The target was nicotinamide-nucleotide amidase from Candidatus Manganitrophaceae.

Target sequence: MKETNLSHHEKALPLQIGGLLQEHHLRLATAESCTGGQIASQITAVAGASDYFESGVITYSNAAKTRILSVPEELIEEKGAVSAEVAQAMAEGVRKNEKVALGLSVTGIAGPEGGSDEKPVGLVFIALAHQNETEVKRFRLSGDRKTIQYEATQIALEILLTYLRSLIKPLKKRPWT

Starting minibinder sequence: SLFGVEADPDNPEEEPYALLFALRRAVRQQPELGPAYHRLYDAFLASVEADDPEAERRVVRELRRIAEAAQ

Computed backbone of the complex, before any changes:
């Protein structure tokens, strides 16, 4: 049986994210490129997502990243659209422009073309921007275009869930006595 | 890389995600690994919630062991 508990786990991600966003009164916006809107699609599949999901933008061209998300043109020229720096700028841009607590971004090379020796097909950067800082993570994923897109989507949701789980309880620290 | 998933070796915070996704790919081929994946995923989330890096390192070691054995 190849469709056992994985399907339940994957369906549970957007539900858990939504519950935590509501509990903490946090709003989210997404900035997607290579995932083509799949992150927003999974988030909005949860009934009531409008309580915590502000918007998702798909900045599929470099010009769109600058126009919609205020990613500096010079940054894209210097680092490339698929870079830690552009992923960070996308996440911070959507967070600021949509006036939300969290901005989640993905940029990468889903293939089958567009890769190079330095930036191969499957290279993906995922950024999560919040009030104090932006976390950026880098992955290389093998597989066809659909697999890379789907798994980049799942990784982004899991990074977001992990962050939200770290907020539920202020760490159980010893009280000063 | 394991199951074609690779994280940046210079950023150790990425390794647990790469290993979780590697094991997830393994489950698609070997469904009997499903319970191990779910237990280790839950253990990873618990280690993050507790801010317990020793627990996280234990989870990472077990993820690697199982994913390597499955490959």
């Amino acid at each position: 049986m190849k469709e056992t508990n994985l399907s339940h786990h994957e369906k549970a991600l957007p539900l858990q994210i939504g519950g935590l966003l509501q509990e903490h009164h946090l709003r989210l916006a997404t900035a997607e490129s290579c995932t083509g809107g799949q992150i927003a699609s999974q988030i909005t599949a949860v009934a009531g997502a409008s309580d915590y999901f502000e918007s998702g933008v798909i900045t599929y061209s470099n010009a769109a990243k600058t126009r919609i998300l205020s990613v500096p043109e010079e940054l894209i020229e210097e680092k490339g659209a698929v870079s830690a720096e552009v992923a960070q700028a996308m996440a911070e841009g959507v967070r600021k422009n949509e006036k939300v607590a969290l901005g989640l971004s993905v940029t990468g090379i889903a293939g089958p073309e567009g890769g190079s020796d330095e930036k191969p097909v499957g290279l993906v950067f995922i950024a999560l921007a919040h009030q104090n800082e932006t976390e950026v993570k880098r992955f290389r994923l093998s597989g066809d275009r659909k697999t890379i897109q789907y798994e980049a989507t799942q990784i982004a949701l899991e990074i977001l869930l992990t962050y939200l789980r770290s907020l539920i309880k202020p760490l159980k620290k010893r009280p000063w006595t | 890389s394991l199951f074609g998933v690779e994280a940046d070796p210079d950023n150790p915070e990425e390794e647990p995600y790469a290993l979780l996704f590697a094991l997830r790919r393994a489950v698609r081929q070997q469904p009997e690994l499903g319970p191990a994946y779910h237990r280790l995923y839950d253990a990873f989330l618990a280690s993050v919630e507790a801010d317990d890096p020793e627990a996280e390192r234990r989870v990472v070691r077990e993820l690697r062991r199982i994913a390597e054995a499955a490959q």

All structures and binding effects described here were computed, and only experiment could confirm them.

The first candidate carried Y17W in the binder's first helix and E49N in its second, and was inferior to the starting design by the score. Y17 had rested against the target's K137, F139 and I159, while E49 had formed a salt bridge with target R165. Tryptophan added bulk and asparagine removed a charge, but no reliable pose emerged to show which mattered. The starting design remained the reference.

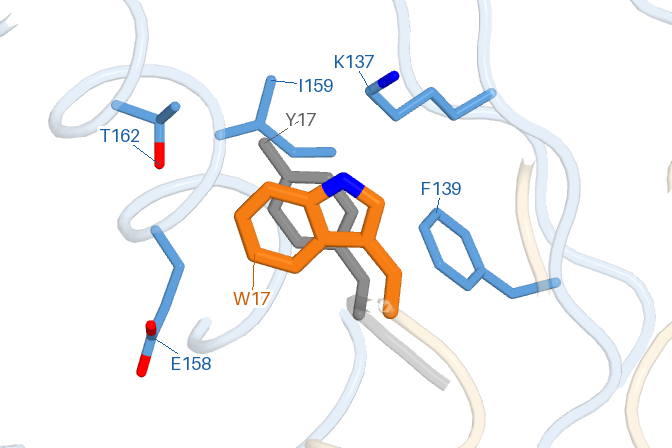
Y17W near target K137, F139 and I159, with the old side chain in gray, the new in orange and target residues in blue. Only one of the repeated predictions is pictured each time, with dashes for its possible hydrogen bonds; a bond that most other predictions lack is treated as absent in the text.

Y17F, F21M and H38F together gave a large predicted gain. Without its hydroxyl, F17 kept the tyrosine's partners and also reached target I155 and E158. The flexible M21 held on to I155 and E158 but left Q154. On the second helix, F38 gave up a hydrogen bond to the backbone of target N5 and lay against N5, L6 and H9. Binder R24 gained a salt bridge to E151 and Y41 a hydrogen bond to E158, although G4 and E6 lost their backbone pairing with target S142 and R140. Better nonpolar packing probably outweighed those losses, but no single mutation could take the credit. This became the reference.

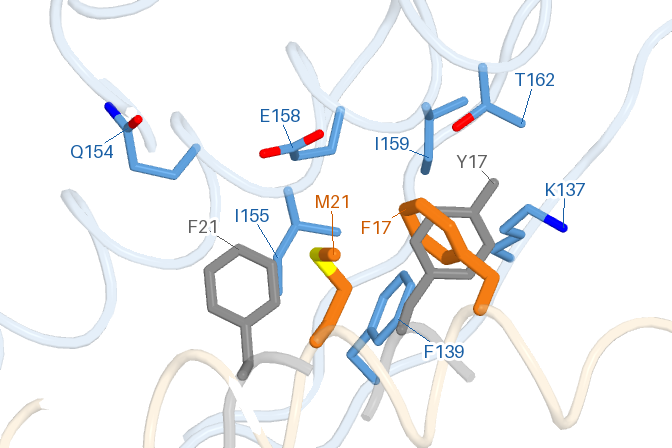
Y17F and F21M beside target F139, I155, E158 and I159.

With A18D alone, the next candidate was expected to be a stronger binder. The alanine, on the first helix, had only grazed target F139, whereas aspartate formed a salt bridge with K137. That added charge pair was the likely source of the gain, and D18 was carried forward.

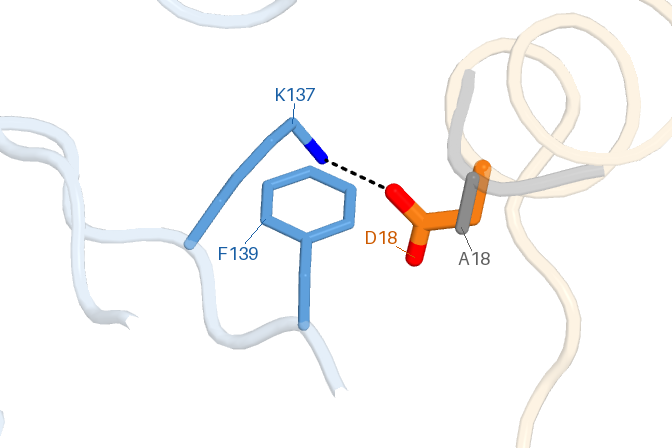
A18D beside target K137 and F139.

Combining F38Y, Y41I and E49K on the second helix produced a large predicted loss. The complex could not be modelled with confidence, so only the old contacts offered clues. Tyrosine added a hydroxyl to the ring that met target L6, isoleucine could not replace Y41's hydrogen bond to E158, and lysine put a positive charge where R165 had found a negative partner.

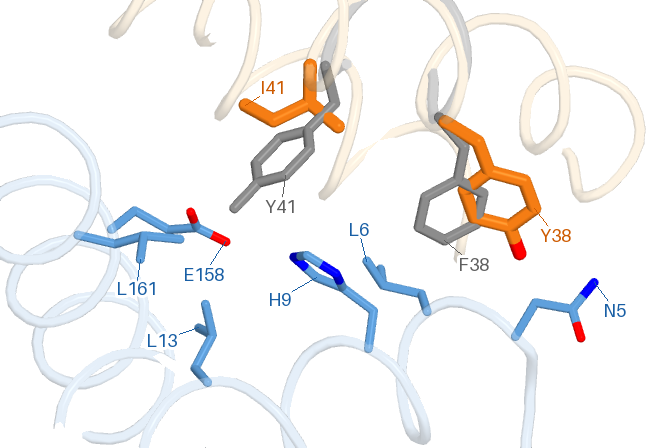
F38Y and Y41I overlaid on the earlier pose, near target L6, H9 and E158.

The candidate with F17Y, M21A and F38E was far inferior by the score. In a shifted pose, Y17 kept the phenylalanine's contacts and added a hydrogen bond to target T162. However, A21 scarcely reached I155, and E38 retained only H9, leaving N5 and L6. The binder's D18–K137 and Y41–E158 links to the target also disappeared. The new polar contacts apparently could not compensate for these losses.

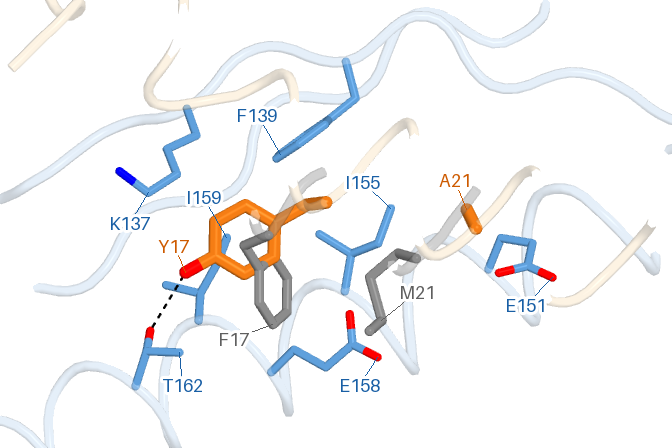
F17Y and M21A near target F139, I155 and T162, with the old binder overlaid on the new pose.

F17K with F44G was expected to make a much weaker binder. F17 had occupied the largely nonpolar surface around target F139, I155 and I159, and F44, on the second helix, had covered T162. The binder adopted a different pose in which neither new residue made a lasting contact. A charge suits such a surface poorly, and glycine both removes packing and tends to destabilize a helix.

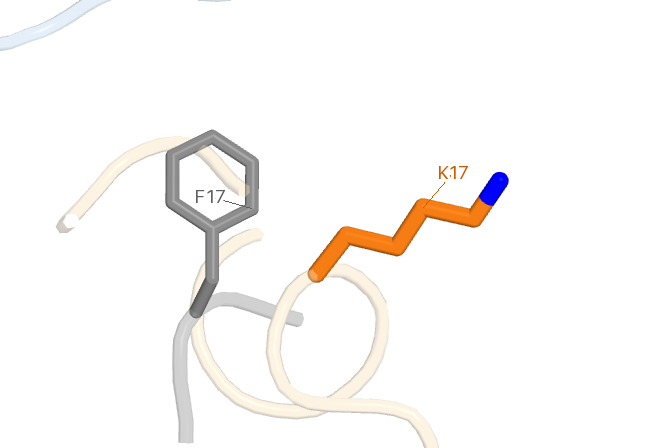
F17K with the old binder overlaid on the new pose and no target residue near enough to draw.

A large predicted loss followed D8K, D18E and V27N. In the loop before the first helix, D8 had paired with target R138, and lysine now set like charges side by side. E18 kept the aspartate's charge but, one carbon longer, did not keep its salt bridge to K137. The polar N27 hardly met target L6, against which valine had packed. Any of the three could have contributed.

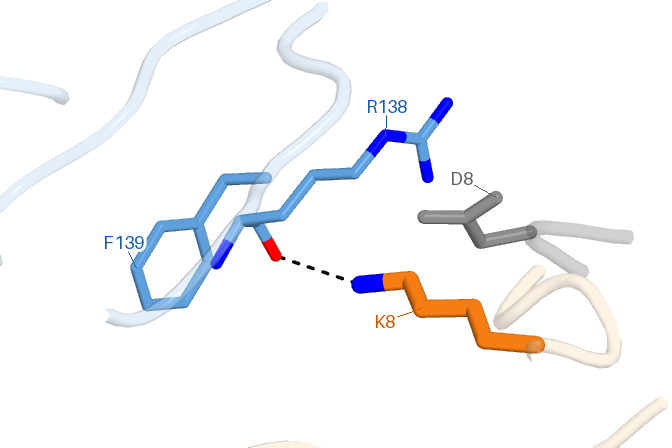
D8K near target R138 and F139, with the old binder overlaid on the new pose.

R28L and F38Q yielded a candidate far inferior by the score, with no dependable pose. On the first helix, R28 had lain against target L6 and Y150 while bridging to E10 and E151. Leucine could offer those glutamates no charge, and glutamine removed the neighboring ring at position 38, so the region around L6 probably suffered on two sides.

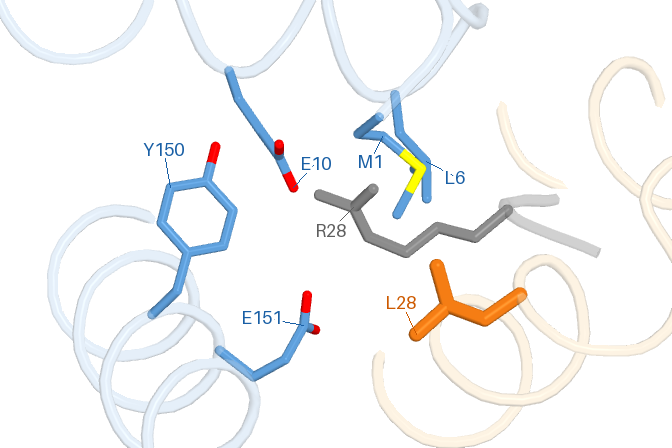
R28L near target L6, E10, Y150 and E151.

The pairing of F17W and R24P also brought a large predicted loss, and the binder's placement was uncertain. R24 had contacted target L6 and Q154 and formed salt bridges with E10 and E151. Proline would abolish those bridges and probably distort the first helix. Tryptophan may have been too large for the site at F139, but it was again accompanied by another mutation.

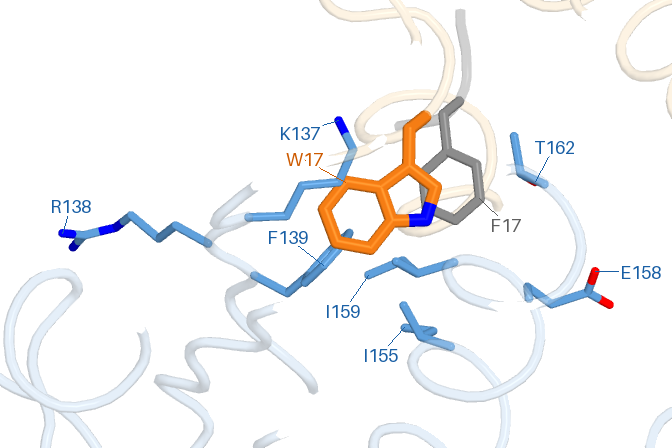
F17W overlaid on the earlier pose, near target F139, I155 and I159.

D18N, R24Y and Y41V were expected to weaken binding greatly. No convincing complex was obtained. The mutations removed the charge facing target K137, the charge facing E10 and E151, and the hydroxyl facing E158, plausibly stripping away too much polar complementarity at once.

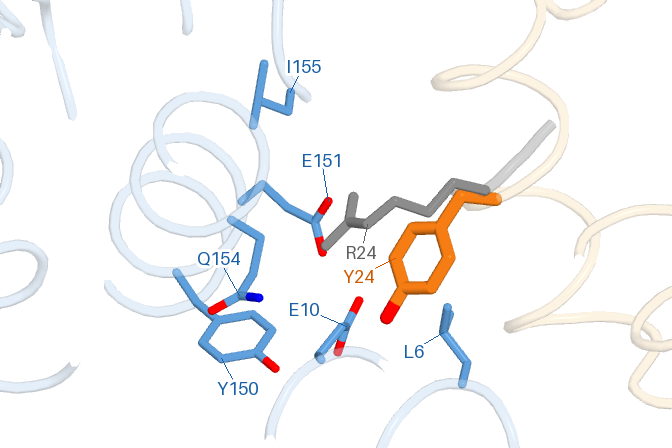
R24Y overlaid on the earlier pose, near target E10, E151 and Q154.

Y41H with L45I left the score essentially unchanged. Histidine still packed against target H9 and hydrogen-bonded to E158, while isoleucine, further along the second helix, met R165 as leucine had. Both seemed to preserve the roles of the residues they replaced, and the reference was retained.

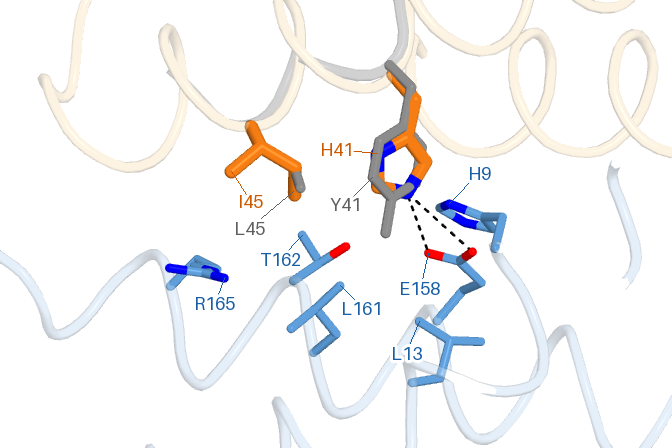
Y41H and L45I beside target H9, E158 and R165.

For F17A and R24Q, the result was a large predicted loss without a trustworthy pose. Alanine was presumably too small to cover target F139, I155 and I159. Glutamine could still donate hydrogen bonds, but lacked the charge that had matched E10 and E151.

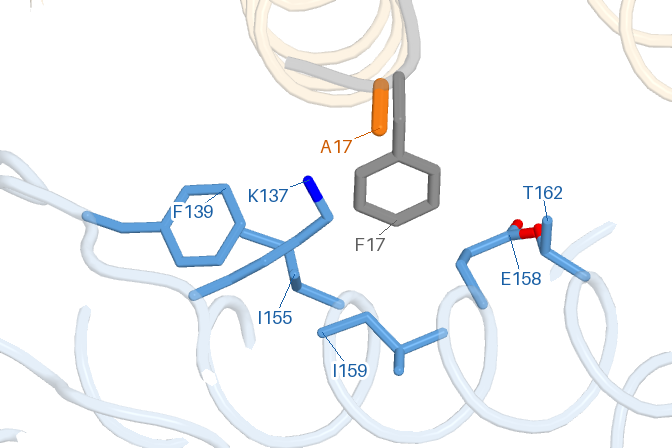
F17A overlaid on the earlier pose, near target F139, I155 and I159.

The candidate bearing E15Q and R28K was level with the reference by the score and was not adopted. Position 15, on the first helix, only brushed target K137 in either form. K28 lost the salt bridge to E10 and the contact with Y150, but kept L6 and the bridge to E151. A long, positive side chain seemed sufficient there.

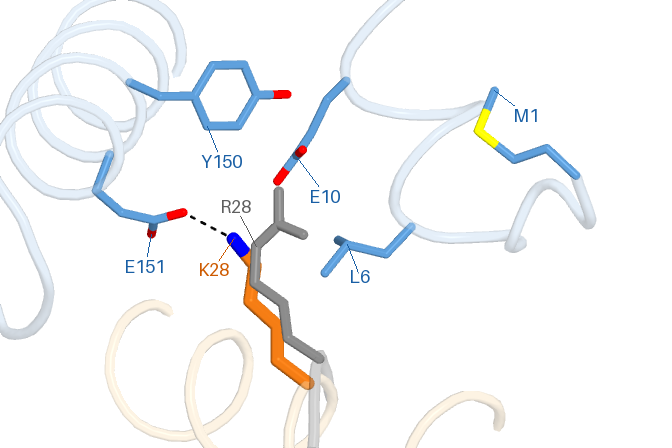
R28K near target L6, E10 and E151.

F17K, V27A and E49Q made for a much weaker predicted binder. Its position on the target was unresolved. Lysine again replaced the ring at F139, alanine shortened the side chain meeting L6, and glutamine neutralized the partner of R165, with no way to separate their effects.

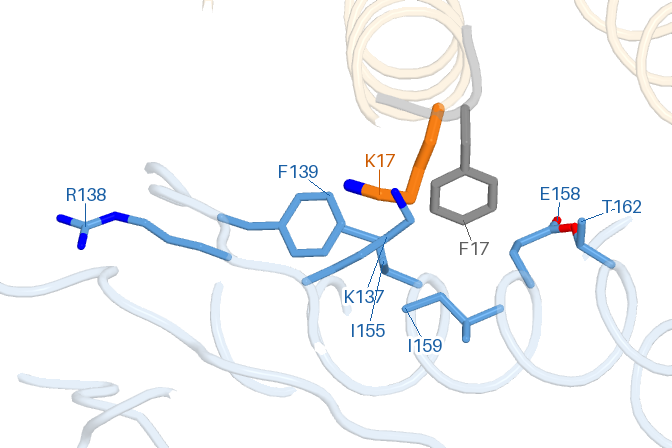
F17K overlaid on the earlier pose, near target K137, F139 and I159.

With M21A, Y37F and V48I, the candidate was far inferior by the score and again lacked a reliable pose. M21 had packed against target I155 and E158. On the second helix, Y37 had touched the target only lightly, and V48 had fitted against T162 and S166. Since M21A had appeared in an earlier large loss, missing bulk at position 21 was a reasonable suspect, though crowding by I48 was also possible.

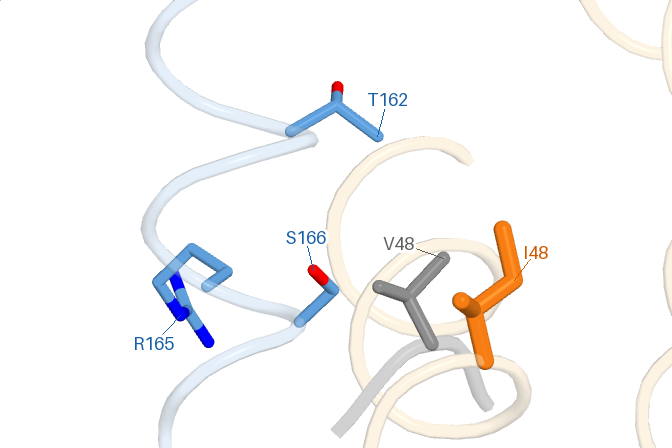
V48I overlaid on the earlier pose, near target T162, R165 and S166.

E13D and E32R, on the first and second helices, gave a predicted gain and became part of the reference. Neither position made steady contact with the target before or after. Nearby, binder D8 gained packing against target R140, and N11 met R138 and hydrogen-bonded to its backbone. The loop may have settled differently, but direct contacts did not explain the result.

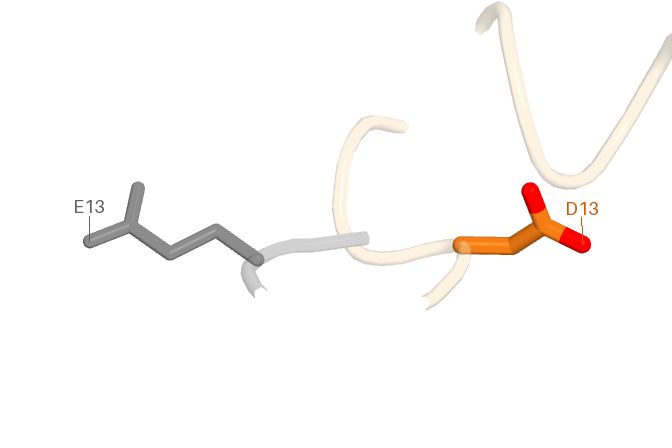
E13D with the old binder overlaid on the new pose and no target residue near enough to draw.

The candidate with D18A, Y41R and A67L was superior by the score. R41 packed against and hydrogen-bonded to target H9, and replaced the tyrosine's hydrogen bond to E158 with a salt bridge. A18 surrendered the bridge to K137 but packed against F139, while L67, on the third helix, had no steady target contact. As the pose shifted, binder G4 regained its backbone pairing with S142 and V5 met L141, at the expense of D8's contacts and N11's hydrogen bond. The new charge pair and restored pairing may have driven the gain, though no mutation was isolated.

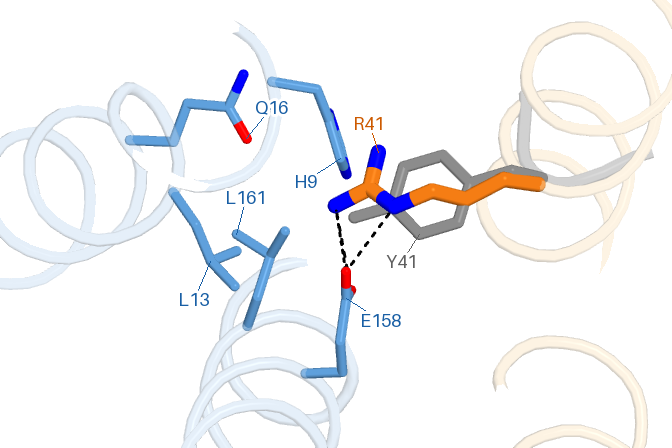
Y41R beside target H9, L13 and E158.

That candidate was the best overall, with a confidently modelled interface and a large predicted gain over the start. It carried E13D, Y17F, F21M, E32R, H38F, Y41R and A67L, with position 18 back at alanine.

Final sequence: SLFGVEADPDNPDEEPFALLMALRRAVRQQPRLGPAYFRLRDAFLASVEADDPEAERRVVRELRRILEAAQ

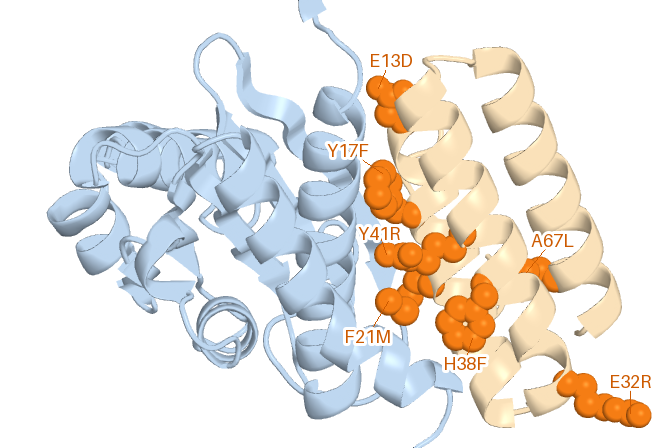
The final complex, with the target in pale blue, the binder in pale orange and side chains that differ from the start as orange spheres.

The predictions favored nonpolar packing in two main areas: binder F17 and M21 over target F139, I155 and I159, and binder V27 and F38 around target L6. Further along, binder F44, L45 and V48 covered T162. Around these contacts, they favored positive side chains at 24, 25 and 28 for the target's E10, E151 and E158, and a negative one at 49 for R165. Position 41 suited a hydrogen-bond donor able to reach E158, with arginine in the best design. Binder G4 and E6 added backbone pairing with target S142 and R140, while D18's bridge to K137 was helpful in one setting but dispensable in another.

The predictions disfavored candidates with a charged, tiny or oversized residue at 17, alanine at 21, polar replacements for F38, or loss of the charge at 24, 28 or 49. Because these changes all came in combinations, each is a caution whose individual cost remains uncertain.